# Fitting a nanobody to the helical face of an archaeal protein

The target, a Nitrosopumilus output domain-containing protein from a Thermoprotei archaeon, presented a largely nonpolar helical surface. Phenylalanines, valines, an isoleucine and an alanine lay beside a serine, a tyrosine and a histidine. The chemical problem was to cover the oily side chains closely without burying polar groups that had no partner.

Target sequence: MGLPTRARLVKEAVDEALSLFGPSVREVVYYHCEVKFGVKREEVVFRLGELMSCLEEIFSEASKVVERQILDRLSVKLKVDLKGRGLRELAEGLEELLASL

Starting nanobody (VHH): QVQLVESGGGSVQAGGSLRLSCAASGSGSYIYEMGWYRQAPGKQRELVAAITLPGSTNYADFVKGRFTISRDNAKNTVYLQMNSLKPEDTAVYYCKAAAFSVANPGEEYDYWGQGTQVTVSS

The predicted pose of the binder on its target:
């Protein structure tokens, strides 16, 4: 599995997790990230730190619930344990993590 | 909680124009769609126009071509420009905001204004 394929799995995990809260929440998150942070939908996988900032601006403390759903989906898709990691921590080491799989 | 403040209603002669405004304020909810509904005496409340955050619009068939909905996202305000008004447009016009809970993502609510009267005379 190459890095482009693993990036696609991360993108799918984000889409699926946001969809659990309904299409309105998912579309708002992507809109807000683009308008406020300059993060296009296709760039989110490479800018998970900005995604976390976007979630915090929308949901405040409940952003942690959304963050956990994303991490849970990512754990399943990549077959790795991400307990104890946040999106910002994952963003800092994502390429190395994916390469070690 | 979201509060909606409507303005711009009133009386006009047929063929005239009015512009309705609705400003949303409050906290605890994130508004993803706003719109206008109307209710004439003895009739059910019906959609007039709605607009999403990105600007996608939805118009009822009866107002297509005569009314235009727009949104100022910075002010959380929606406008309805009503042209070529007809007596059958006489109704109370209600602003609606569709939102989800900030604290409980996935919980969705509709908020309504108190309504503003539009009267179109022959």
């Amino acid at each position: 599995m190459g890095l482009p394929t693993r990036a696609r799995l991360v993108k799918e995990a984000v889409d699926e997790a946001l969809s659990l809260f309904g299409p309105s929440v998912r579309e708002v998150v992507y809109y807000h990230c683009e308008v406020k942070f300059g993060v296009k939908r296709e760039e989110v996988v490479f800018r998970l730190g900005e995604l976390m900032s976007c979630l915090e601006e929308i949901f405040s403390e409940a952003s942690k619930v959304v963050e956990r759903q994303i991490l849970d989906r990512l754990s399943v898709k990549l077959k790795v344990d991400l307990k104890g990691r946040g999106l910002r921590e994952l963003a800092e080491g994502l390429e190395e993590l994916l390469a070690s799989l | 909680q979201v509060q909606l403040v409507e303005s711009g209603g009133g009386s006009v002669q047929a063929g005239g124009s009015l512009r309705l405004s609705c400003a949303a304020s409050g906290s605890g909810s994130y508004i993803y769609e706003m719109g206008w509904y109307r209710q004439a005496p003895g009739k059910q409340r019906e959609l007039v126009a709605a607009i999403t955050l990105p600007g996608s619009t939805n118009y009822a068939d009866f107002v297509k071509g005569r009314f235009t909905i727009s949104r100022d996202n910075a002010k959380n305000t929606v406008y309805l420009q009503m042209n070529s008004l007809k007596p059958e447009d006489t109704a109370v016009y209600y602003c609606k905001a569709a939102a989800f809970s900030v604290a409980n993502p996935g919980e969705e609510y509709d908020y309504w204004g108190q309504g503003t009267q539009v009267t179109v005379s022959s």

Residues are numbered sequentially along each chain, not by an antibody scheme. All structures and binding effects here came from computation rather than experiment.

At the start, the binder's CDR1 loop reached target S24, V28, H32 and I58. CDR2 and framework residue N73 met target Y31, while CDR3 covered the nonpolar patch around target F59. Each step was made from, and compared with, the best design so far.

## 1. Position 30

Changing Y to A at position 30 was predicted to impair binding severely. In CDR1, the tyrosine had rested against target V28 and I58 and hydrogen-bonded to target H32. Alanine could supply neither the ring nor the hydrogen bond, which probably explains why the variant could not be placed reliably on the target. The starting design was kept.

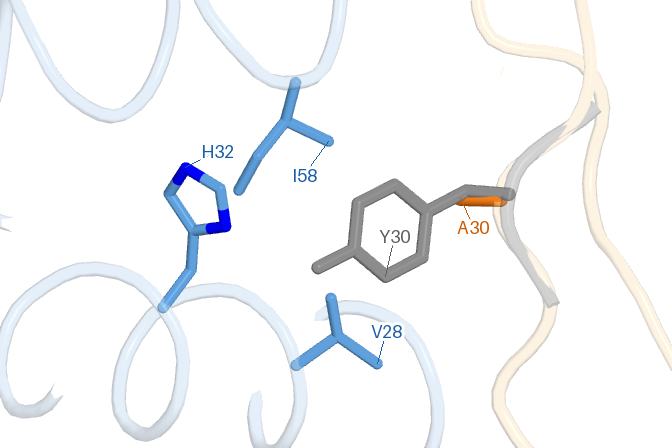
Y to A at position 30, laid onto the earlier pose near target V28, H32 and I58, with the old side chain gray, the new one orange and target residues blue. In every panel, a dashed line is a polar contact in that particular model; some don't hold up in repeat predictions, and the text doesn't count them.

## 2. Position 54

With P to V at position 54, predicted affinity fell sharply. This CDR2 proline had lain against target Y31, and the variant had no dependable binding pose. Valine is also small and nonpolar, so proline's ring, which restrains the backbone, may have mattered more than its oiliness. The proline stayed.

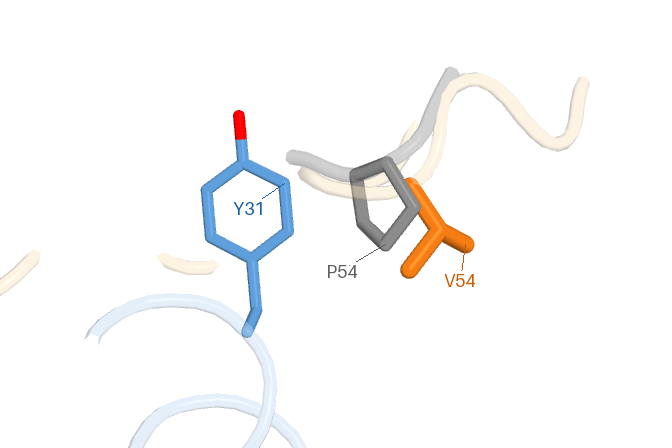
P to V at position 54, overlaid on the earlier pose beside target Y31.

## 3. Positions 100, 102, 103 and 105

Four CDR3 substitutions, F to V at position 100, V to W at 102, A to I at 103 and P to L at 105, were predicted to diminish binding greatly. Binder F100 had covered target V25, V28, I58 and F59, and P105 had met target F21, F59, A62 and V66. Binder V102 had touched target F59, while A103 grazed target A62.

No convincing complex formed, and the set was dropped. Every replacement was hydrophobic, suggesting that shape mattered too, though no single substitution could be blamed.

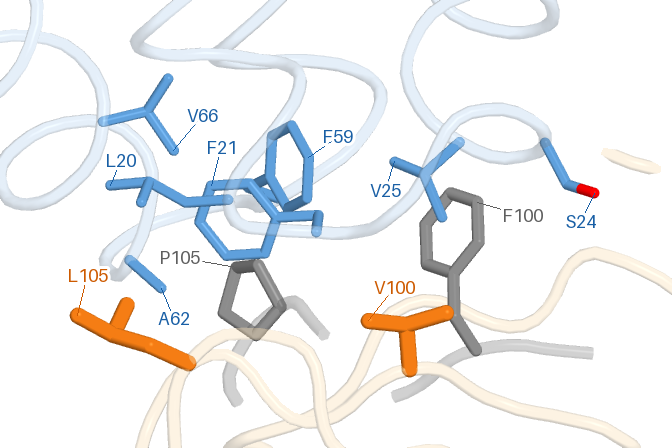
F to V at position 100 and P to L at 105, with target F21, V25, F59, A62 and V66.

## 4. Positions 30, 53, 103 and 106

Predicted affinity dropped steeply after Y to L at position 30, L to V at 53, A to L at 103 and G to Q at 106. Leucine could not reproduce the hydrogen bond from binder Y30 to target H32, and valine shortened the CDR2 side chain that had met target Y31. The two CDR3 substitutions added bulk where small residues had skimmed target A62, F21 and V25. Any of these might have left the pose uncertain, and none was retained.

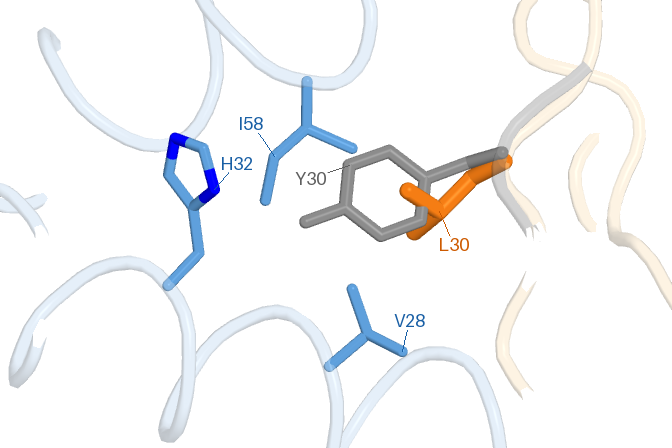
Y to L at position 30, superimposed on the earlier pose with target V28, H32 and I58.

## 5. Position 100

Replacing F with R at position 100 was predicted to impair binding heavily. The phenylalanine had sat among target V25, V28, I58 and F59, none of which could pair with a charge. The cost of taking arginine out of water in that setting plausibly explained the lack of a credible pose. The starting design remained the best so far.

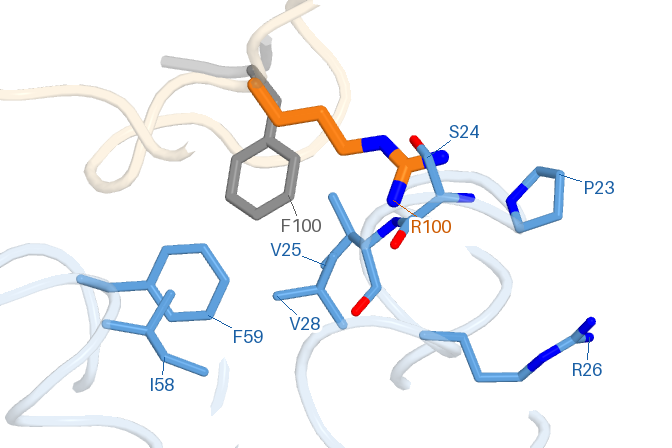
F to R at position 100, laid onto the earlier pose among target V25, V28, I58 and F59.

## 6. Position 29

With S to F at position 29, predicted affinity rose. Neither side chain at this CDR1 position made steady contact with the target, so the contacts did not explain the gain. An indirect effect on the loop carrying binder Y30 was possible but unproven. This variant became the best design so far.

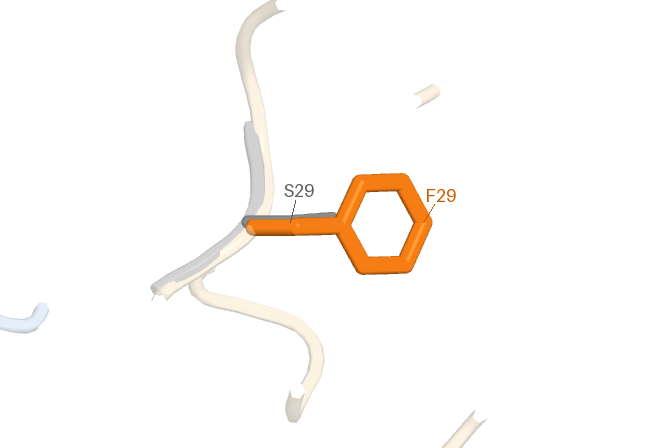
S to F at position 29, with no target residue close enough to be drawn.

## 7. Position 102

Exchanging V for T at position 102 left predicted affinity essentially unchanged. Valine had leaned on target F59, whereas threonine leaned on target I58, and binder F100 picked up a contact with target S24. Both side chains are compact and branch next to the backbone, which may have made them interchangeable. The substitution was not adopted at this step.

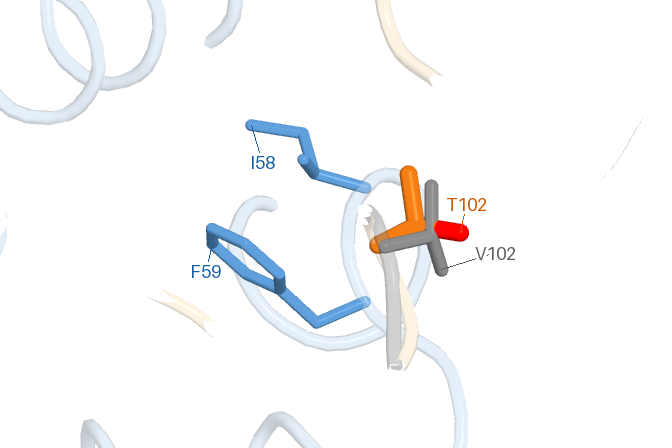
V to T at position 102, beside target I58 and F59.

## 8. Positions 32, 100, 102 and 107

Together, Y to F at position 32, F to I at 100, V to T at 102 and E to A at 107 were predicted to boost binding. Binder F32 still lay against target S24. Binder I100 kept target V25, V28 and F59, gaining S24 and giving up I58, while T102 reached both target I58 and F59. Position 107 had no steady contact before or after. Elsewhere, binder Y30 now nestled against target H32 as well as hydrogen-bonding to it.

The smaller isoleucine may have let its neighbours settle differently, but the gain belonged to the group. All four substitutions joined F29 in the best design so far.

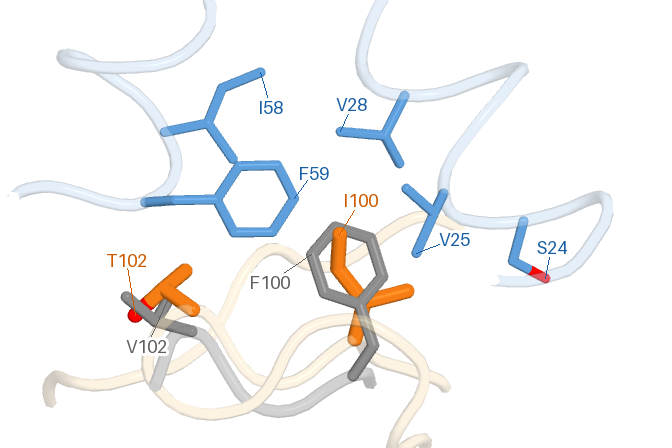
F to I at position 100 and V to T at 102, with target S24, V25, V28, I58 and F59.

## 9. Positions 30, 53, 106 and 108

The combination of Y to H at position 30, L to W at 53, G to L at 106 and E to R at 108 was predicted to diminish binding drastically. Histidine lacked tyrosine's reach across target V28, H32 and I58. Tryptophan and leucine added bulk near target Y31 and F21, respectively, and arginine reversed the charge of the CDR3 residue that had hydrogen-bonded to target S24. The variant had no trustworthy pose, the causes could not be separated, and it was discarded.

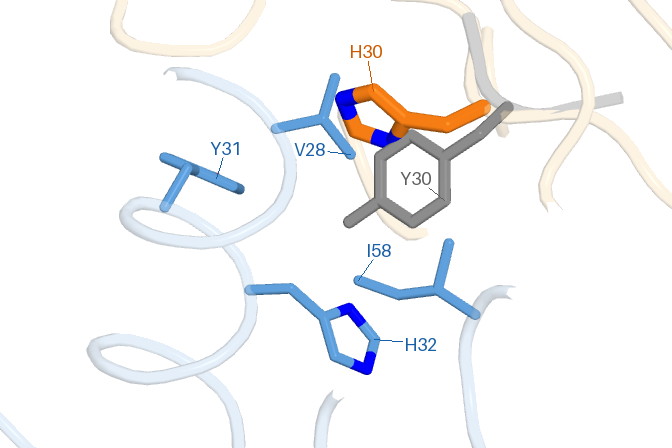
Y to H at position 30, overlaid on the earlier pose near target V28, Y31, H32 and I58.

## 10. Positions 30, 100, 101 and 103

A large fall in predicted affinity followed Y to G at position 30, I to V at 100, S to T at 101 and A to D at 103. Glycine and valine both withdrew nonpolar surface from around target V28. Threonine enlarged a residue that had only brushed target F59, and aspartate introduced a charge near target A62. Given step 1, losing binder Y30 might alone have accounted for the unresolved pose. The step 8 design stood.

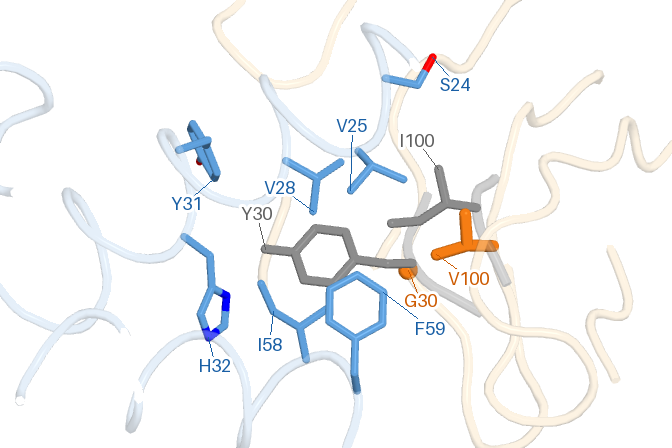
I to V at position 100 and Y to G at 30, laid onto the earlier pose with target V25, V28, H32, I58 and F59.

## 11. Positions 54, 100, 103 and 105

Substituting P to G at position 54, I to F at 100, A to H at 103 and P to F at 105 was predicted to impair binding greatly. Binder P54 by now only grazed target Y31, but P105 still fitted against target F21, F59, A62 and V66. Removing both prolines may have loosened two loops, while three new aromatic rings may have crowded CDR3. No reliable complex emerged, and nothing was carried forward.

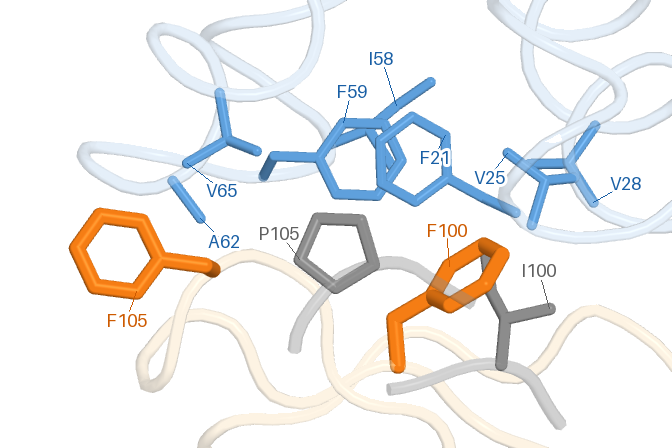
I to F at position 100 and P to F at 105, with target F21, V25, V28, I58, F59 and A62.

## 12. Position 102

Predicted affinity plunged with T to Y at position 102. Threonine had tucked against target I58 and F59, but the tyrosine variant could not be positioned with any certainty. Since valine and threonine had both been accommodated, the space probably suited a compact side chain better than a large ring. Threonine was kept.

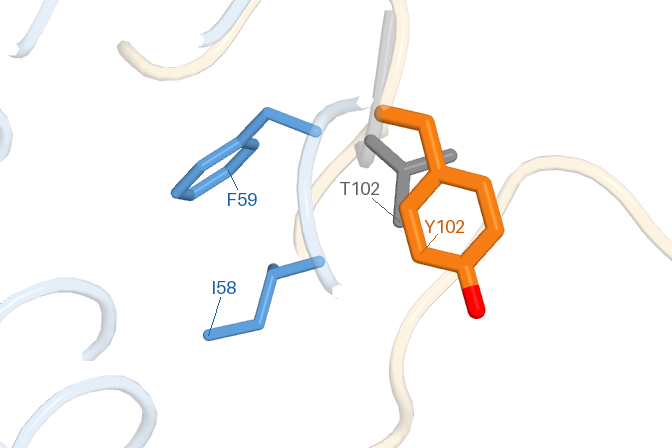
T to Y at position 102, next to target I58 and F59.

## 13. Position 32

Restoring F to Y at position 32 made no appreciable difference to predicted affinity. Both rings lay against target S24, and tyrosine added a hydrogen bond to it. Such a bond can merely replace one made with water, which might explain why it brought no benefit. The best design so far kept F32.

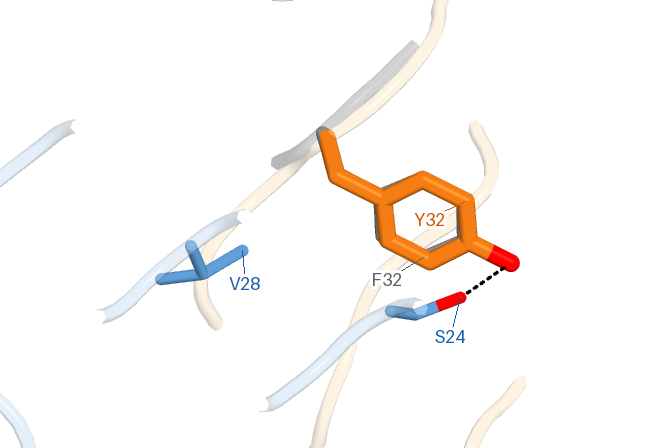
F to Y at position 32, near target S24 and V28.

## 14. Positions 53, 54, 102 and 106

Taken together, L to F at position 53, P to S at 54, T to P at 102 and G to D at 106 were predicted to diminish binding sharply. The first two altered the CDR2 segment facing target Y31. In CDR3, proline constrained the backbone beside target I58 and F59, and aspartate brought a charge close to target F21 and V25. The pose became indeterminate, with no way to single out a cause, and the set was rejected.

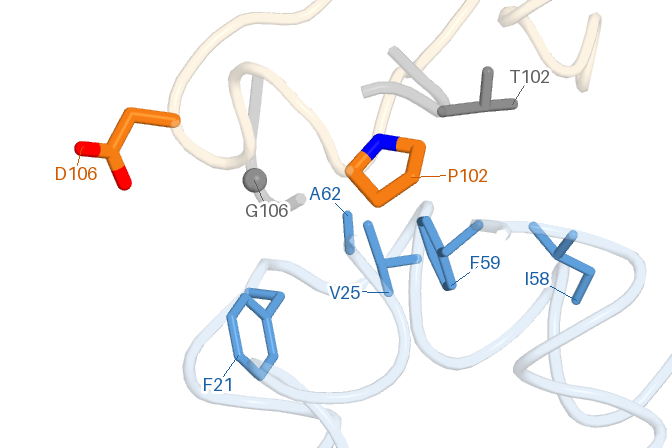
T to P at position 102 and G to D at 106, superimposed on the earlier pose with target F21, V25, I58 and F59.

## 15. Position 105

On its own, P to D at position 105 made predicted affinity fall steeply. Proline had presented a rigid, nonpolar ring to target F21, F59, A62 and V66. Aspartate offered a carboxylate with no partner among them, and the variant found no dependable pose. Leucine and phenylalanine had also fared badly here, though only in combinations, hinting that proline's shape counted as well. It stayed in place.

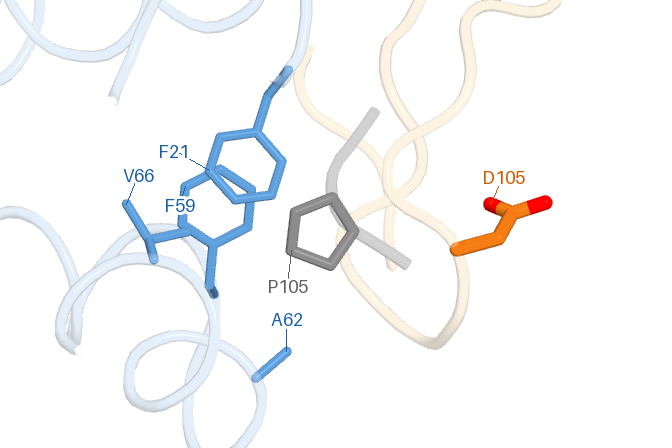
P to D at position 105, laid onto the earlier pose among target F21, F59, A62 and V66.

## 16. Positions 32, 98, 100 and 102

Changing F to Y at position 32, A to S at 98, I to F at 100 and T to V at 102 was predicted to impair binding substantially. This variant did keep a pose, with binder Y32 still against target S24 and position 98 still making no steady contact. Binder F100 regained target I58 but left S24, and V102 touched only target F59.

Binder Y30 also lost its snug fit against target H32, and E108 lost its hydrogen bond to target S24. Largely undoing step 8 thus appeared to disturb contacts beyond the substituted residues, and the variant was set aside.

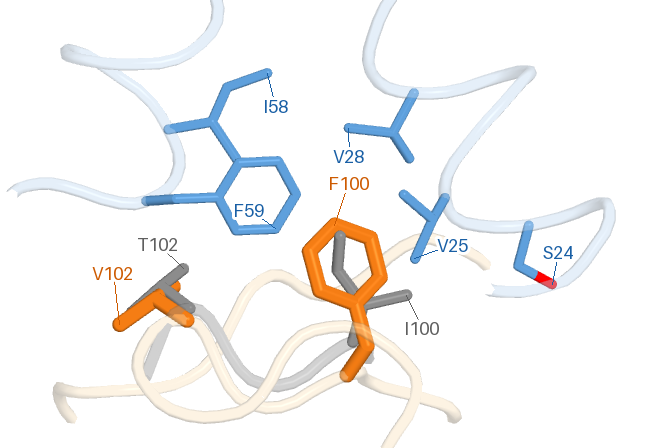
I to F at position 100 and T to V at 102, with target S24, V25, V28, I58 and F59.

## 17. Position 53

With L to F at position 53, predicted affinity fell a long way. Leucine had sat firmly against target Y31, whereas phenylalanine only brushed it, and binder N73 lost its hydrogen bond to the same tyrosine. A new contact between binder F32 and target V28 did not compensate. The larger, flat ring seemed to upset the fit around target Y31, so leucine remained.

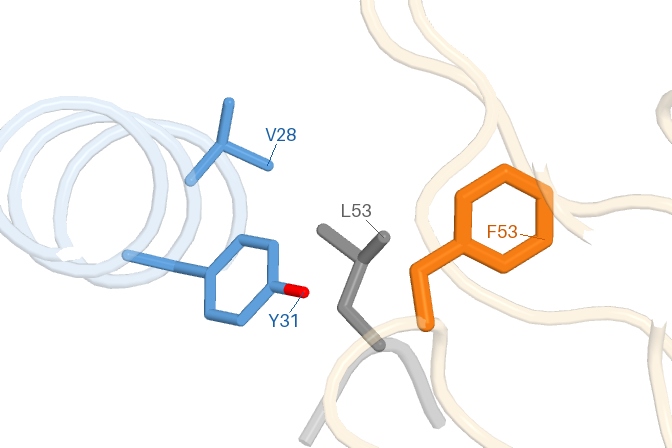
L to F at position 53, with target V28 and Y31.

## 18. Positions 32, 52, 56 and 100

The set of F to Y at position 32, T to N at 52, S to R at 56 and I to F at 100 was predicted to diminish binding greatly. Neither CDR2 position made steady target contact before or after, and binder Y32 stayed against target S24. Binder F100 kept all of isoleucine's partners and added target I58. Yet, as in step 16, binder Y30 no longer lay closely against target H32, and E108 lost its hydrogen bond to target S24.

Both steps had restored Y32 and F100, and Y32 alone had been neutral. That cast suspicion on F100, although this substitution was never isolated. The variant was not kept.

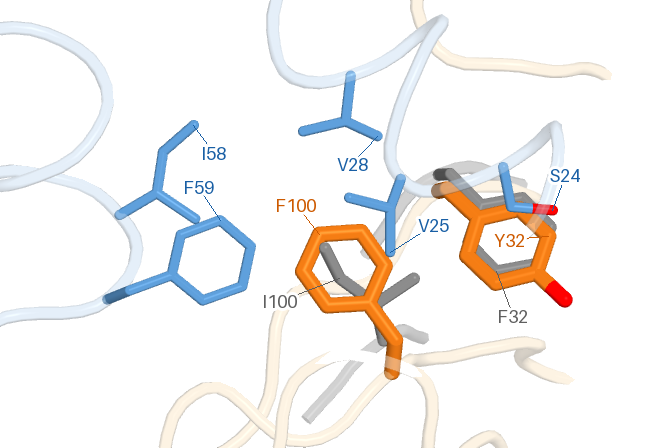
I to F at position 100 and F to Y at 32, with target S24, V25, V28, I58 and F59.

## The resulting design

The best design overall came from step 8 and carried F29, F32, I100, T102 and A107. Its predicted affinity was far above that of the starting nanobody, and its interface was modelled with confidence.

Final sequence: QVQLVESGGGSVQAGGSLRLSCAASGSGFYIFEMGWYRQAPGKQRELVAAITLPGSTNYADFVKGRFTISRDNAKNTVYLQMNSLKPEDTAVYYCKAAAISTANPGAEYDYWGQGTQVTVSS

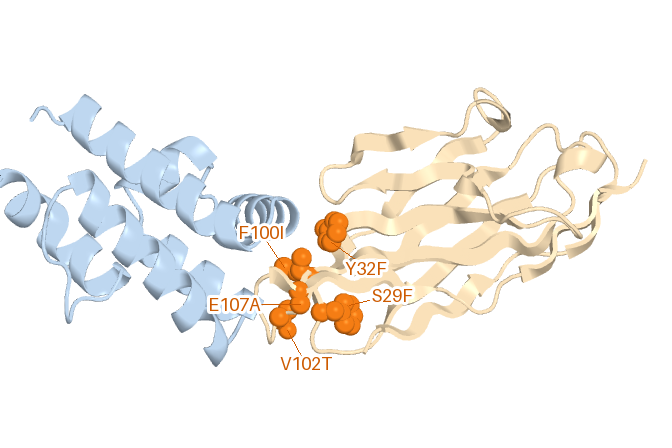
The whole final complex, with the target pale blue, the binder pale orange and side chains that differ from the start as orange spheres.

## What this target wants from a binder

The predictions favored nonpolar side chains of the right shape over the hydrophobic patch. In CDR3, that meant I100 against target S24, V25, V28 and F59, a compact threonine or valine at 102 by target I58 and F59, and P105 against target F21, F59, A62 and V66. The preference for isoleucine over phenylalanine at 100 rested only on combined substitutions.

In CDR1, they favored Y30, which joined nonpolar contact to a hydrogen bond with target H32, and either phenylalanine or tyrosine at 32. F29 helped without a steady target contact. Target Y31 was best served by binder L53 and a hydrogen bond from N73, with P54 retained beside them, while binder E108 supplied a hydrogen bond to target S24.

The predictions disfavored charge at 100 or 105, large rings at 53 or 102, and removal of Y30 or P54. Extra bulk or an added hydrogen bond offered no assurance of higher predicted affinity, and preserving the neighbouring contacts appeared to matter more.